# Mutations of a minibinder against a bacterial GIN domain protein

The target was a bacterial protein annotated as a putative auto-transporter adhesin head GIN domain-containing protein, possibly represented here by a single domain.

Target sequence: MELVSDTTNKIEIVCGEKLFEDIEIAIKDGILSLDHHLTAKWSRNYSKIILRLHSKPFERINIRKPAKVFNSDVYKGNSFSLIDWGKFSEVDLTLNVEYCLIAMSSDNFGQFKIKGKAVSANLWGWGSANVRADSLITENCEVLHRGMGDVYVKAQNHLKVDMQFTGNIFYSGNPSEITIVQRLGTGNIYKLN

The binder was an 81-residue miniprotein.

Starting design: MRIIVELGPDNQLRRLRLRPDGDRVVLSLEIDDDEFEFTFERRDGRVVVRVREDADDDDTGFLVRYEDDGQTVEYGHNYHR

Predicted structure:
């Protein structure tokens, strides 16, 4: 799904020759939710579907099934949150916010690339998810790492980490404070140059 | 196949559902508090659209365009560009 910040108030759906899926977009209480289902549970056929959403930016996005989600323009706002239950989602976002939250299901294998700037960020590393937020310039960054994937972050003032499994955290910037809330399991914290 | 839904500047999409139904394609829209359903079917080499609506308000503005294999069907509901 491509998010386009403009005034055209338009949805474009592009599908190949035949639609094999039931697709749903819901907008309720400012939360954008994306879901899809195969029409036959035993079918291996699927459609390559491109959704292009031209609207005001959404503060909250729920991904319920595997999807590629990216924005064409920098999201500017006070807060942004994304939660992925899709397990295999690809997320590529550029943000300019006061606060952001990037979270995922505990059995996640997704790829999350977050860029831009945030005053405060809360980034999860659950399951086997990989989180590349080393191009997201943060003042304060909190990482909840309960998985085995890699988490890359950049913090300029405070880095707060909670590590509970085998995955590593790689950080850049020169934070004046590093707080380790928990360090359970075998995961390590590495400073990058 | 390509589907375009354009809404008026004061109209809000609440829900969109697109599903196959045999040889038909069904598009369901909830715009503001109004519901619309479009069934697109190829008949004799042309695309035929059927529209069902449950709308209380004439002010809901939108346009639906369906494009498939060189055929285009448009449906406008109180929409101005």
């Amino acid at each position: 799904m491509e998010l386009v910040s403009d005034t055209t108030n338009k949805i474009e759906i592009v599908c190949g020759e035949k639609l094999f899926e039931d697709i749903e977009i819901a907008i309720k209480d400012g939360i954008l939710s994306l879901d899809h289902h195969l029409t036959a549970k035993w079918s291996r056929n699927y459609s390559k579907i491109i959704l292009r959403l031209h609207s005001k930016p959404f503060e909250r996005i729920n991904i319920r099934k595997p999807a590629k989600v990216f924005n064409s323009d920098v999201y500017k706002g006070n807060s942004f949150s994304l939660i992925d239950w899709g397990k295999f989602s690809e997320v590529d976002l550029t943000l300019n916010v006061e606060y952001c939250l990037i979270a995922m299901s505990s059995d996640n294998f997704g790829q999350f690339k977050i860029k831009g700037k945030a005053v405060s960020a809360n980034l999860w590393g659950w399951g086997s998810a990989n989180v590349r937020a080393d191009s997201l310039i943060t003042e304060n960054c909190e990482v909840l790492h309960r998985g085995m994937g890699d988490v890359y972050v950049k913090a300029q003032n405070h880095l707060k980490v909670d590590m509970q499994f085998t995955g590593n955290i790689f950080y850049s910037g020169n934070p004046s404070e590093i707080t380790i809330v928990q360090r359970l399991g075998t995961g390590n914290i590495y400073k990058l140059n | 196949m390509r589907i375009i839904v354009e809404l008026g500047p004061d109209n809000q999409l609440r829900r969109l559902r697109l599903r196959p139904d045999g040889d038909r394609v069904v598009l369901s829209l909830e715009i503001d508090d109004d519901e619309f359903e479009f069934t697109f079917e190829r008949r004799d080499g042309r695309v035929v659209v059927r529209v069902r609506e449950d709308a209380d308000d004439d002010d809901t503005g939108f346009l639906v365009r369906y494009e498939d294999d060189g055929q285009t069907v448009e449906y406008g509901h109180n929409y101005h560009r």

The site spanned target Asn9 to Ile27, comprising two strand segments and adjoining loop residues, plus Thr39. In the starting design, the binder's first strand formed backbone hydrogen bonds along target Asn9 to Gly16, and its second strand did so along Ile23 to Ile27.

All structures and binding effects described here were computed, not measured. Each mutant was compared with the baseline, the best design up to that point. Mutations always refer to the binder.

## Ile3Arg and Leu7Gln

With Ile3Arg and Leu7Gln, the binder was predicted to grip the target far more loosely than the starting design did. In the first strand, Ile3 had formed a backbone hydrogen bond with target Ile13, while Leu7 had bonded to and rested against target Asn9. The mutant could not be placed reliably. Two polar replacements for hydrophobic residues may have unsettled the strand, although their effects could not be separated.

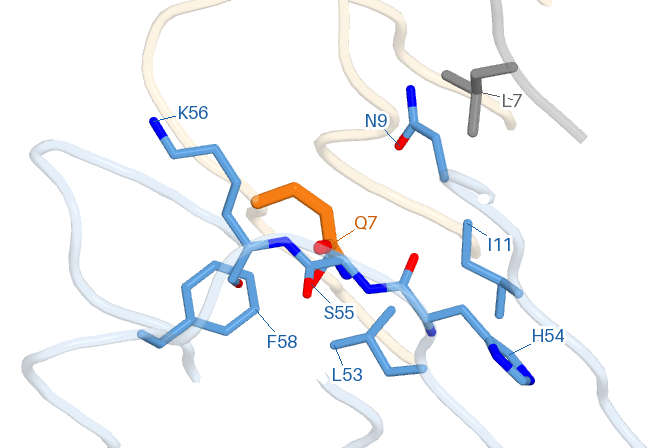
Leu7Gln, laid onto the earlier design's pose, with the old side chain gray, the new one orange and target residues, including Asn9 and Ile11, blue. Here and below, any dashes link polar atoms that lie close in one sampled model; a bond that most other predictions lack is treated as absent in the text.

## Gly8Asn and Leu18Asp

Predicted binding suffered severely with Gly8Asn and Leu18Asp. The backbone of loop residue Gly8 had hydrogen-bonded to target Asn9. Leu18, in the second strand, had paired with target Ile23 and nestled against Ile13 and Leu19. No dependable complex emerged. A carboxylate is poorly suited to such hydrophobic neighbors, but the loss of the flexible glycine could also have been responsible.

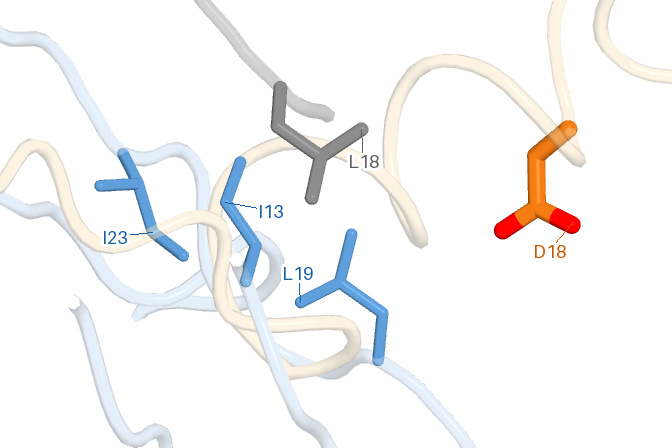
Leu18Asp, laid onto the earlier design's pose, with target Ile13, Leu19 and Ile23.

## Leu13Val and Arg19Val

For predicted binding, Leu13Val with Arg19Val was inconsequential, and the baseline stood. Loop residue Leu13 had touched target Ile11 and Ile27, whereas the shorter valine reached only Ile11. In the second strand, Val19 lay against target Asp22 as the arginine had.

Elsewhere, binder Arg2 and Leu18 gained contact with target Val14 and Ile23, respectively, and binder Arg14 approached the like-charged target Lys28. Binder Met1 lost its hydrogen bond to target Gly16, and binder Ile4 left target Lys10. These gains and losses may have offset one another.

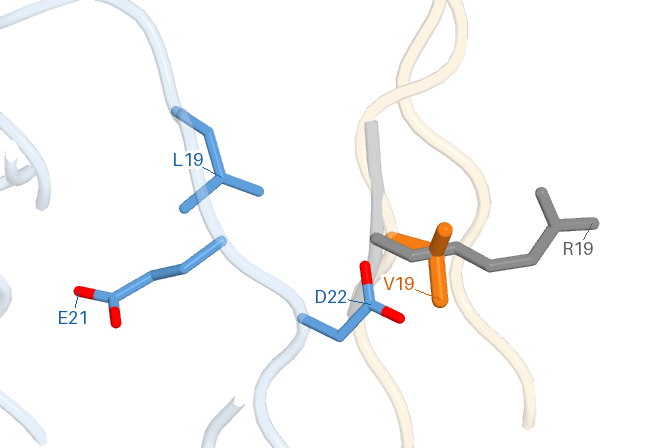
Arg19Val with target Leu19, Glu21 and Asp22.

## Ile3Trp

Once Ile3Trp was made, the modelled grip was about as tight as the baseline's, and the mutation was not retained. Tryptophan preserved the backbone bond to target Ile13 and added side-chain packing against it, while binder Met1 gained contact with target Lys18. The position evidently had room for a large aromatic ring, but the extra contact brought no clear advantage.

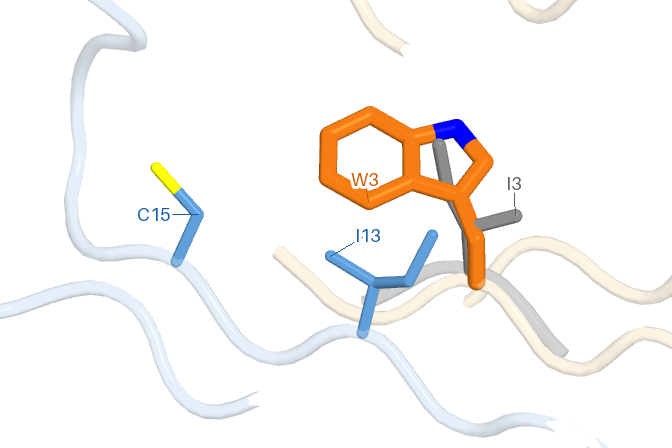
Ile3Trp with target Ile13 and Cys15.

## Arg17Glu

Predicted binding improved with Arg17Glu, and this mutant became the baseline. Arg17, in the second strand, had formed a salt bridge with target Asp22. Glutamate removed that bridge and put a negative charge near the aspartate, which would ordinarily be unfavorable, so the contacts did not explain the gain. One possibility was reduced repulsion within the binder strand, where Arg15 and Arg19 flanked this position.

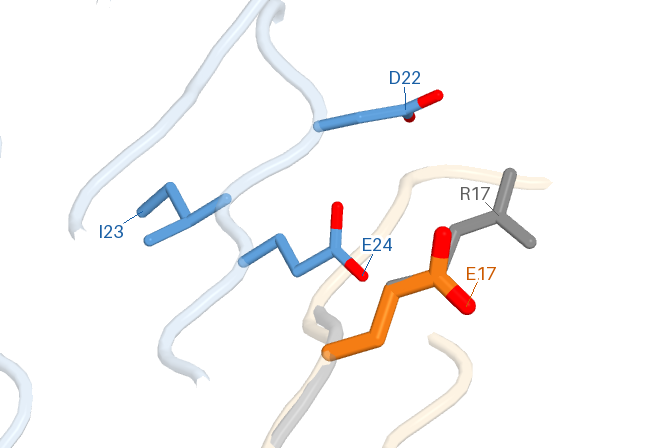
Arg17Glu with target Asp22, Ile23 and Glu24.

## Ile4Glu and Arg19Tyr

The combination of Ile4Glu and Arg19Tyr was very harmful to predicted binding. Ile4, in the first strand, had leaned on target Lys10, and Arg19 on target Asp22. Although glutamate might have paired with the lysine, the mutant had no credible bound arrangement. Losing a branched, strand-favoring isoleucine was a plausible cause, but the tyrosine could not be excluded.

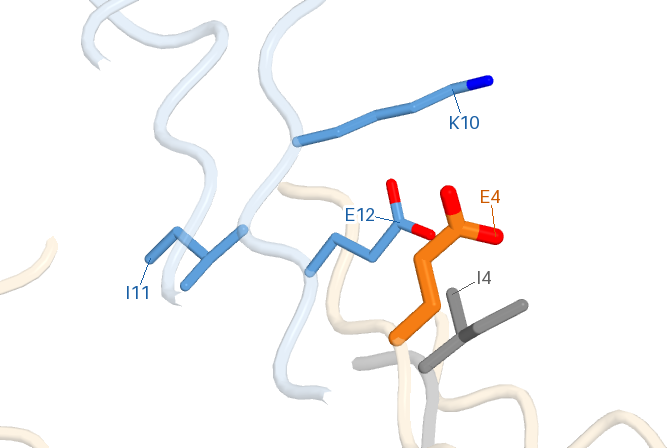
Ile4Glu with target Lys10, Ile11 and Glu12.

## Pro20Lys

With Pro20Lys, the binder was expected to hold the target about as tightly as the baseline did, and the mutation was set aside. Pro20, in the second strand, had sat against target Leu19, Phe20 and Thr39. Lysine only grazed Leu19, Phe20 and Glu21, suggesting that snug packing was dispensable at this end of the strand.

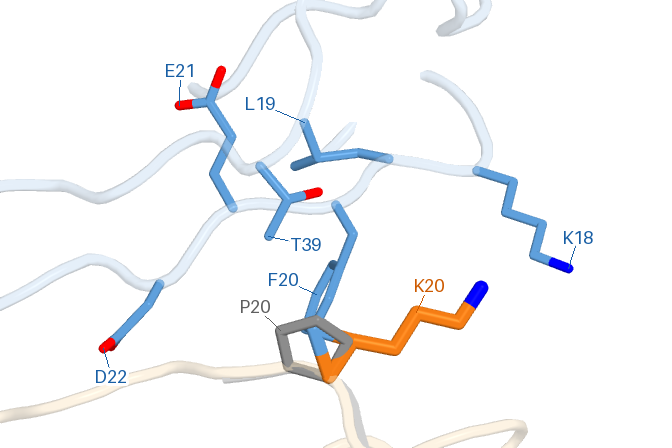
Pro20Lys with target Lys18 to Asp22 and Thr39.

## Ile4Leu and Arg15Met

Computed binding suffered greatly with Ile4Leu and Arg15Met. The baseline contacts at stake were that of Ile4 with target Lys10 and a salt bridge from Arg15, in the second strand, to target Glu24. The mutant's position on the target was uncertain. Methionine cannot form a salt bridge, and leucine favors strands less than isoleucine does, so either change could have contributed.

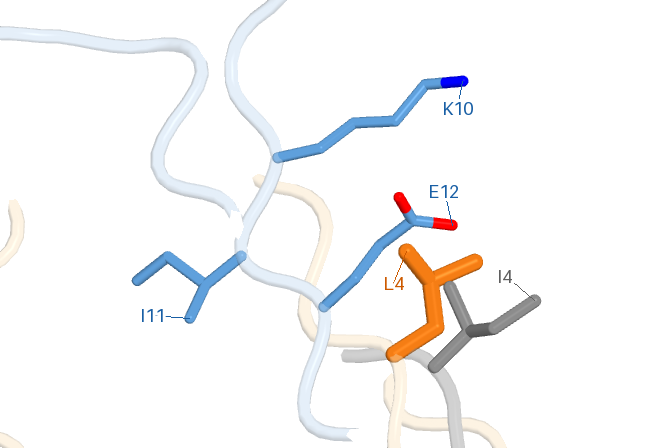
Ile4Leu with target Lys10, Ile11 and Glu12.

## Ile3Trp and Val47Leu

Together, Ile3Trp and Val47Leu were beneficial to predicted binding, and both joined Arg17Glu in the baseline. Trp3 again kept the backbone bond to target Ile13 and packed against that residue, and binder Met1 again reached target Lys18. Position 47, in the fifth strand, had no persistent target contact as either valine or leucine.

Ile3Trp alone had been neutral, but that test preceded Arg17Glu. The gain could therefore have reflected an effect of Leu47 on the binder's fold, the new background, or the mutations in combination.

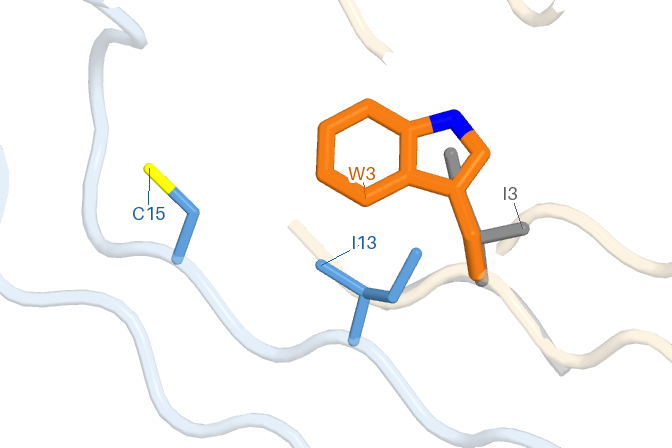
Ile3Trp with target Ile13 and Cys15.

## Ile4Trp and Arg14Leu

Once Ile4Trp and Arg14Leu were introduced, the predicted grip was looser than the baseline's. Trp4 still lay against target Lys10, and Leu14, in the second strand, kept the backbone bond to target Ile27. Binder Trp3 and Glu17 gained contact with target Cys15 and Glu24, respectively, while binder Leu13 lost contact with Ile27. These shifts did not clearly account for the decline. Every mutant lacking Ile4 had fared worse, though each carried a second mutation.

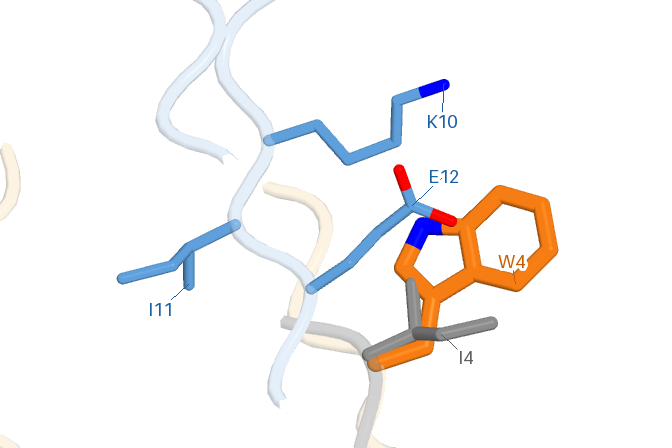
Ile4Trp with target Lys10, Ile11 and Glu12.

## Gly8Ser and Phe38Leu

Predicted binding deteriorated sharply with Gly8Ser and Phe38Leu. Ser8 retained the glycine's backbone bond to target Asn9, and position 38, in the fourth strand, had no lasting target contact before or after. The contacts thus offered no explanation. Strain in the loop or altered packing within the binder was possible.

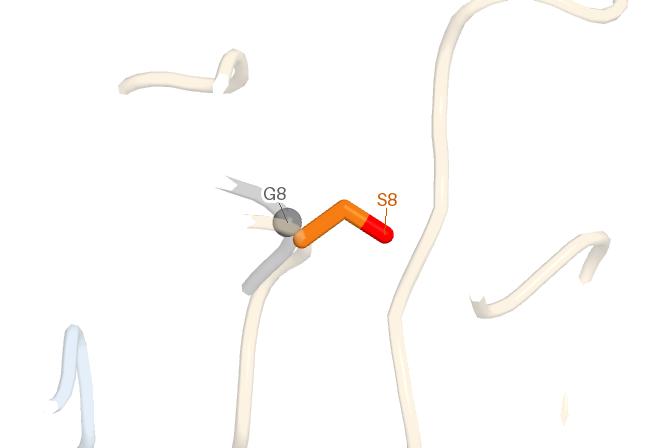
Gly8Ser, with no target residue close enough to be drawn.

## Arg2Asn

Arg2Asn was highly detrimental to modelled binding. In the baseline's first strand, Arg2 had formed a salt bridge with target Glu12 and lain against Val14. The mutant yielded no trustworthy complex. Asparagine is short, neutral and a poor strand former, so it probably could replace neither the charge nor the reach of arginine.

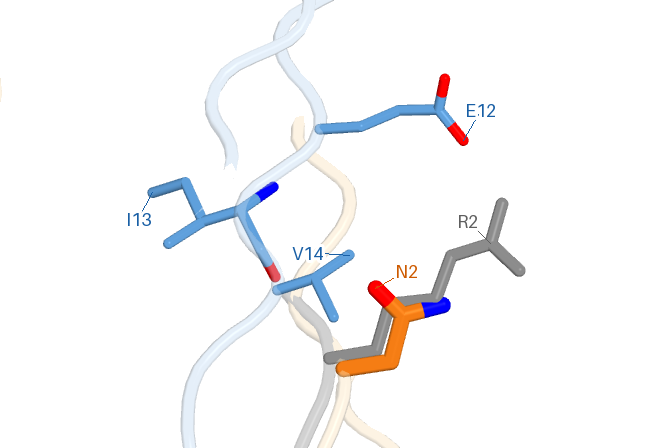
Arg2Asn with target Glu12, Ile13 and Val14.

## Gly8Ser

With Gly8Ser alone, the binder was predicted to hold the target far more loosely than the baseline did. The backbone bond to target Asn9 gave way to a glancing contact. Binder Trp3 gained contact with target Cys15, but binder Met1 lost its bond to target Gly16, binder Leu18 left target Leu19, and binder Pro20 left target Thr39.

This mutant showed that serine sufficed for a large predicted loss without Phe38Leu. The loop may require a backbone conformation that glycine adopts most easily, which would also fit the earlier result with asparagine.

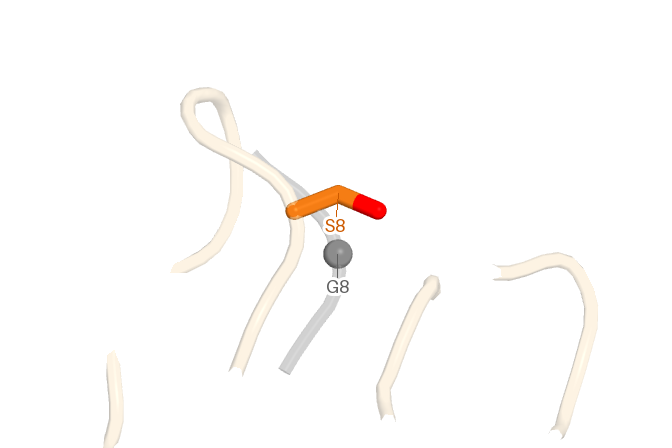
Gly8Ser, with no target residue near enough to appear.

## Ser28Asp

Computed binding fell steeply with Ser28Asp. Ser28, in the third strand, had made no consistent target contact, yet the mutant could not be positioned with confidence. No lost contact explained this, although a charged residue with low strand propensity might have disturbed the binder's sheet.

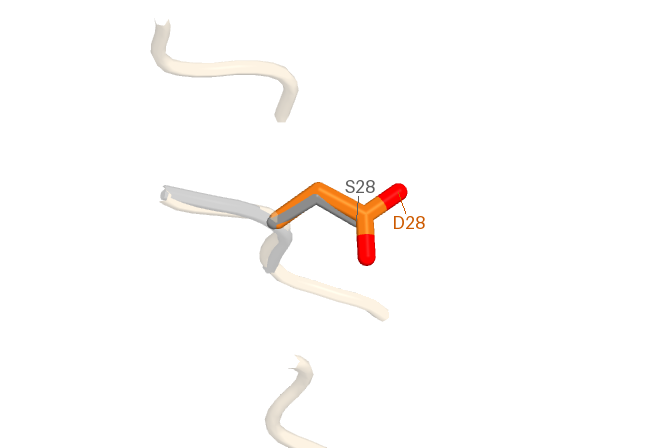
Ser28Asp, laid onto the earlier design's pose, with no target residue close enough to be drawn.

## Glu6Phe

For predicted binding, Glu6Phe was very harmful. Glu6, in the first strand, had rested against target Lys10, and with phenylalanine no reliable binding mode was found. A flexible acidic side chain presumably suited the neighboring lysine better than a bulky uncharged ring, although the baseline showed no salt bridge between them.

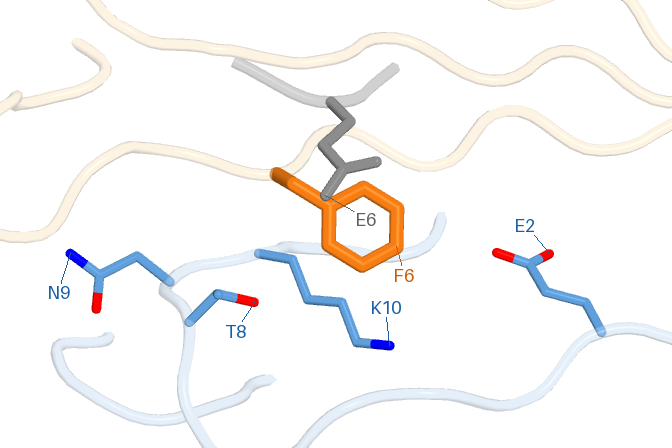
Glu6Phe with target Glu2, Thr8, Asn9 and Lys10.

## The final design and the target's preferences

The best design carried Ile3Trp, Arg17Glu and Val47Leu. It was predicted to bind far better than the starting design, and its interface was modelled with confidence.

Final design: MRWIVELGPDNQLRRLELRPDGDRVVLSLEIDDDEFEFTFERRDGRLVVRVREDADDDDTGFLVRYEDDGQTVEYGHNYHR

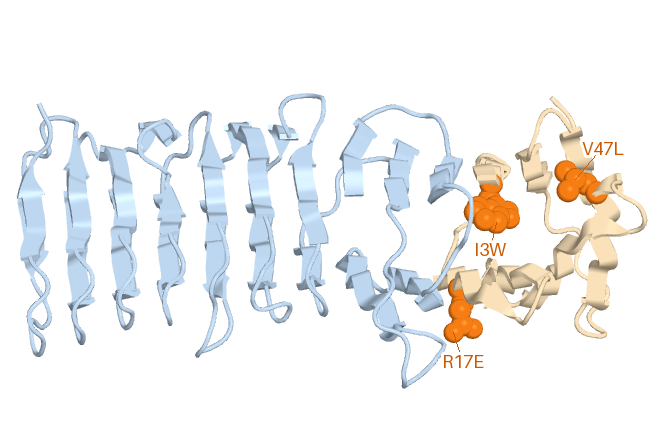
The final complex, with the target pale blue, the binder pale orange and the side chains that differ from the start as orange spheres.

The predictions favored a binder with two strands paired to the target's backbone, through binder positions 1, 3, 5 and 7 in the first and 14, 16 and 18 in the second. Binder Trp3, Leu13, Leu16 and Leu18 covered a hydrophobic surface formed by target Ile11, Ile13, Leu19 and Ile27. Single mutations gave the clearest support for binder Arg2 opposite target Glu12, Glu6 beside target Lys10, Gly8 in the loop and Ser28 away from the interface. Glutamate was preferred to arginine at binder position 17 despite the acidic target residues nearby. Evidence for Ile4, Leu7, Arg15, Leu18 and Leu47 came only from paired mutations.

Lysine at binder position 20 and valines at 13 and 19 were tolerated. The predictions argued against replacing Gly8, removing the charge at position 2 or 6, or placing aspartate at 28 and, less certainly, against polar residues at 3, 7 and 18.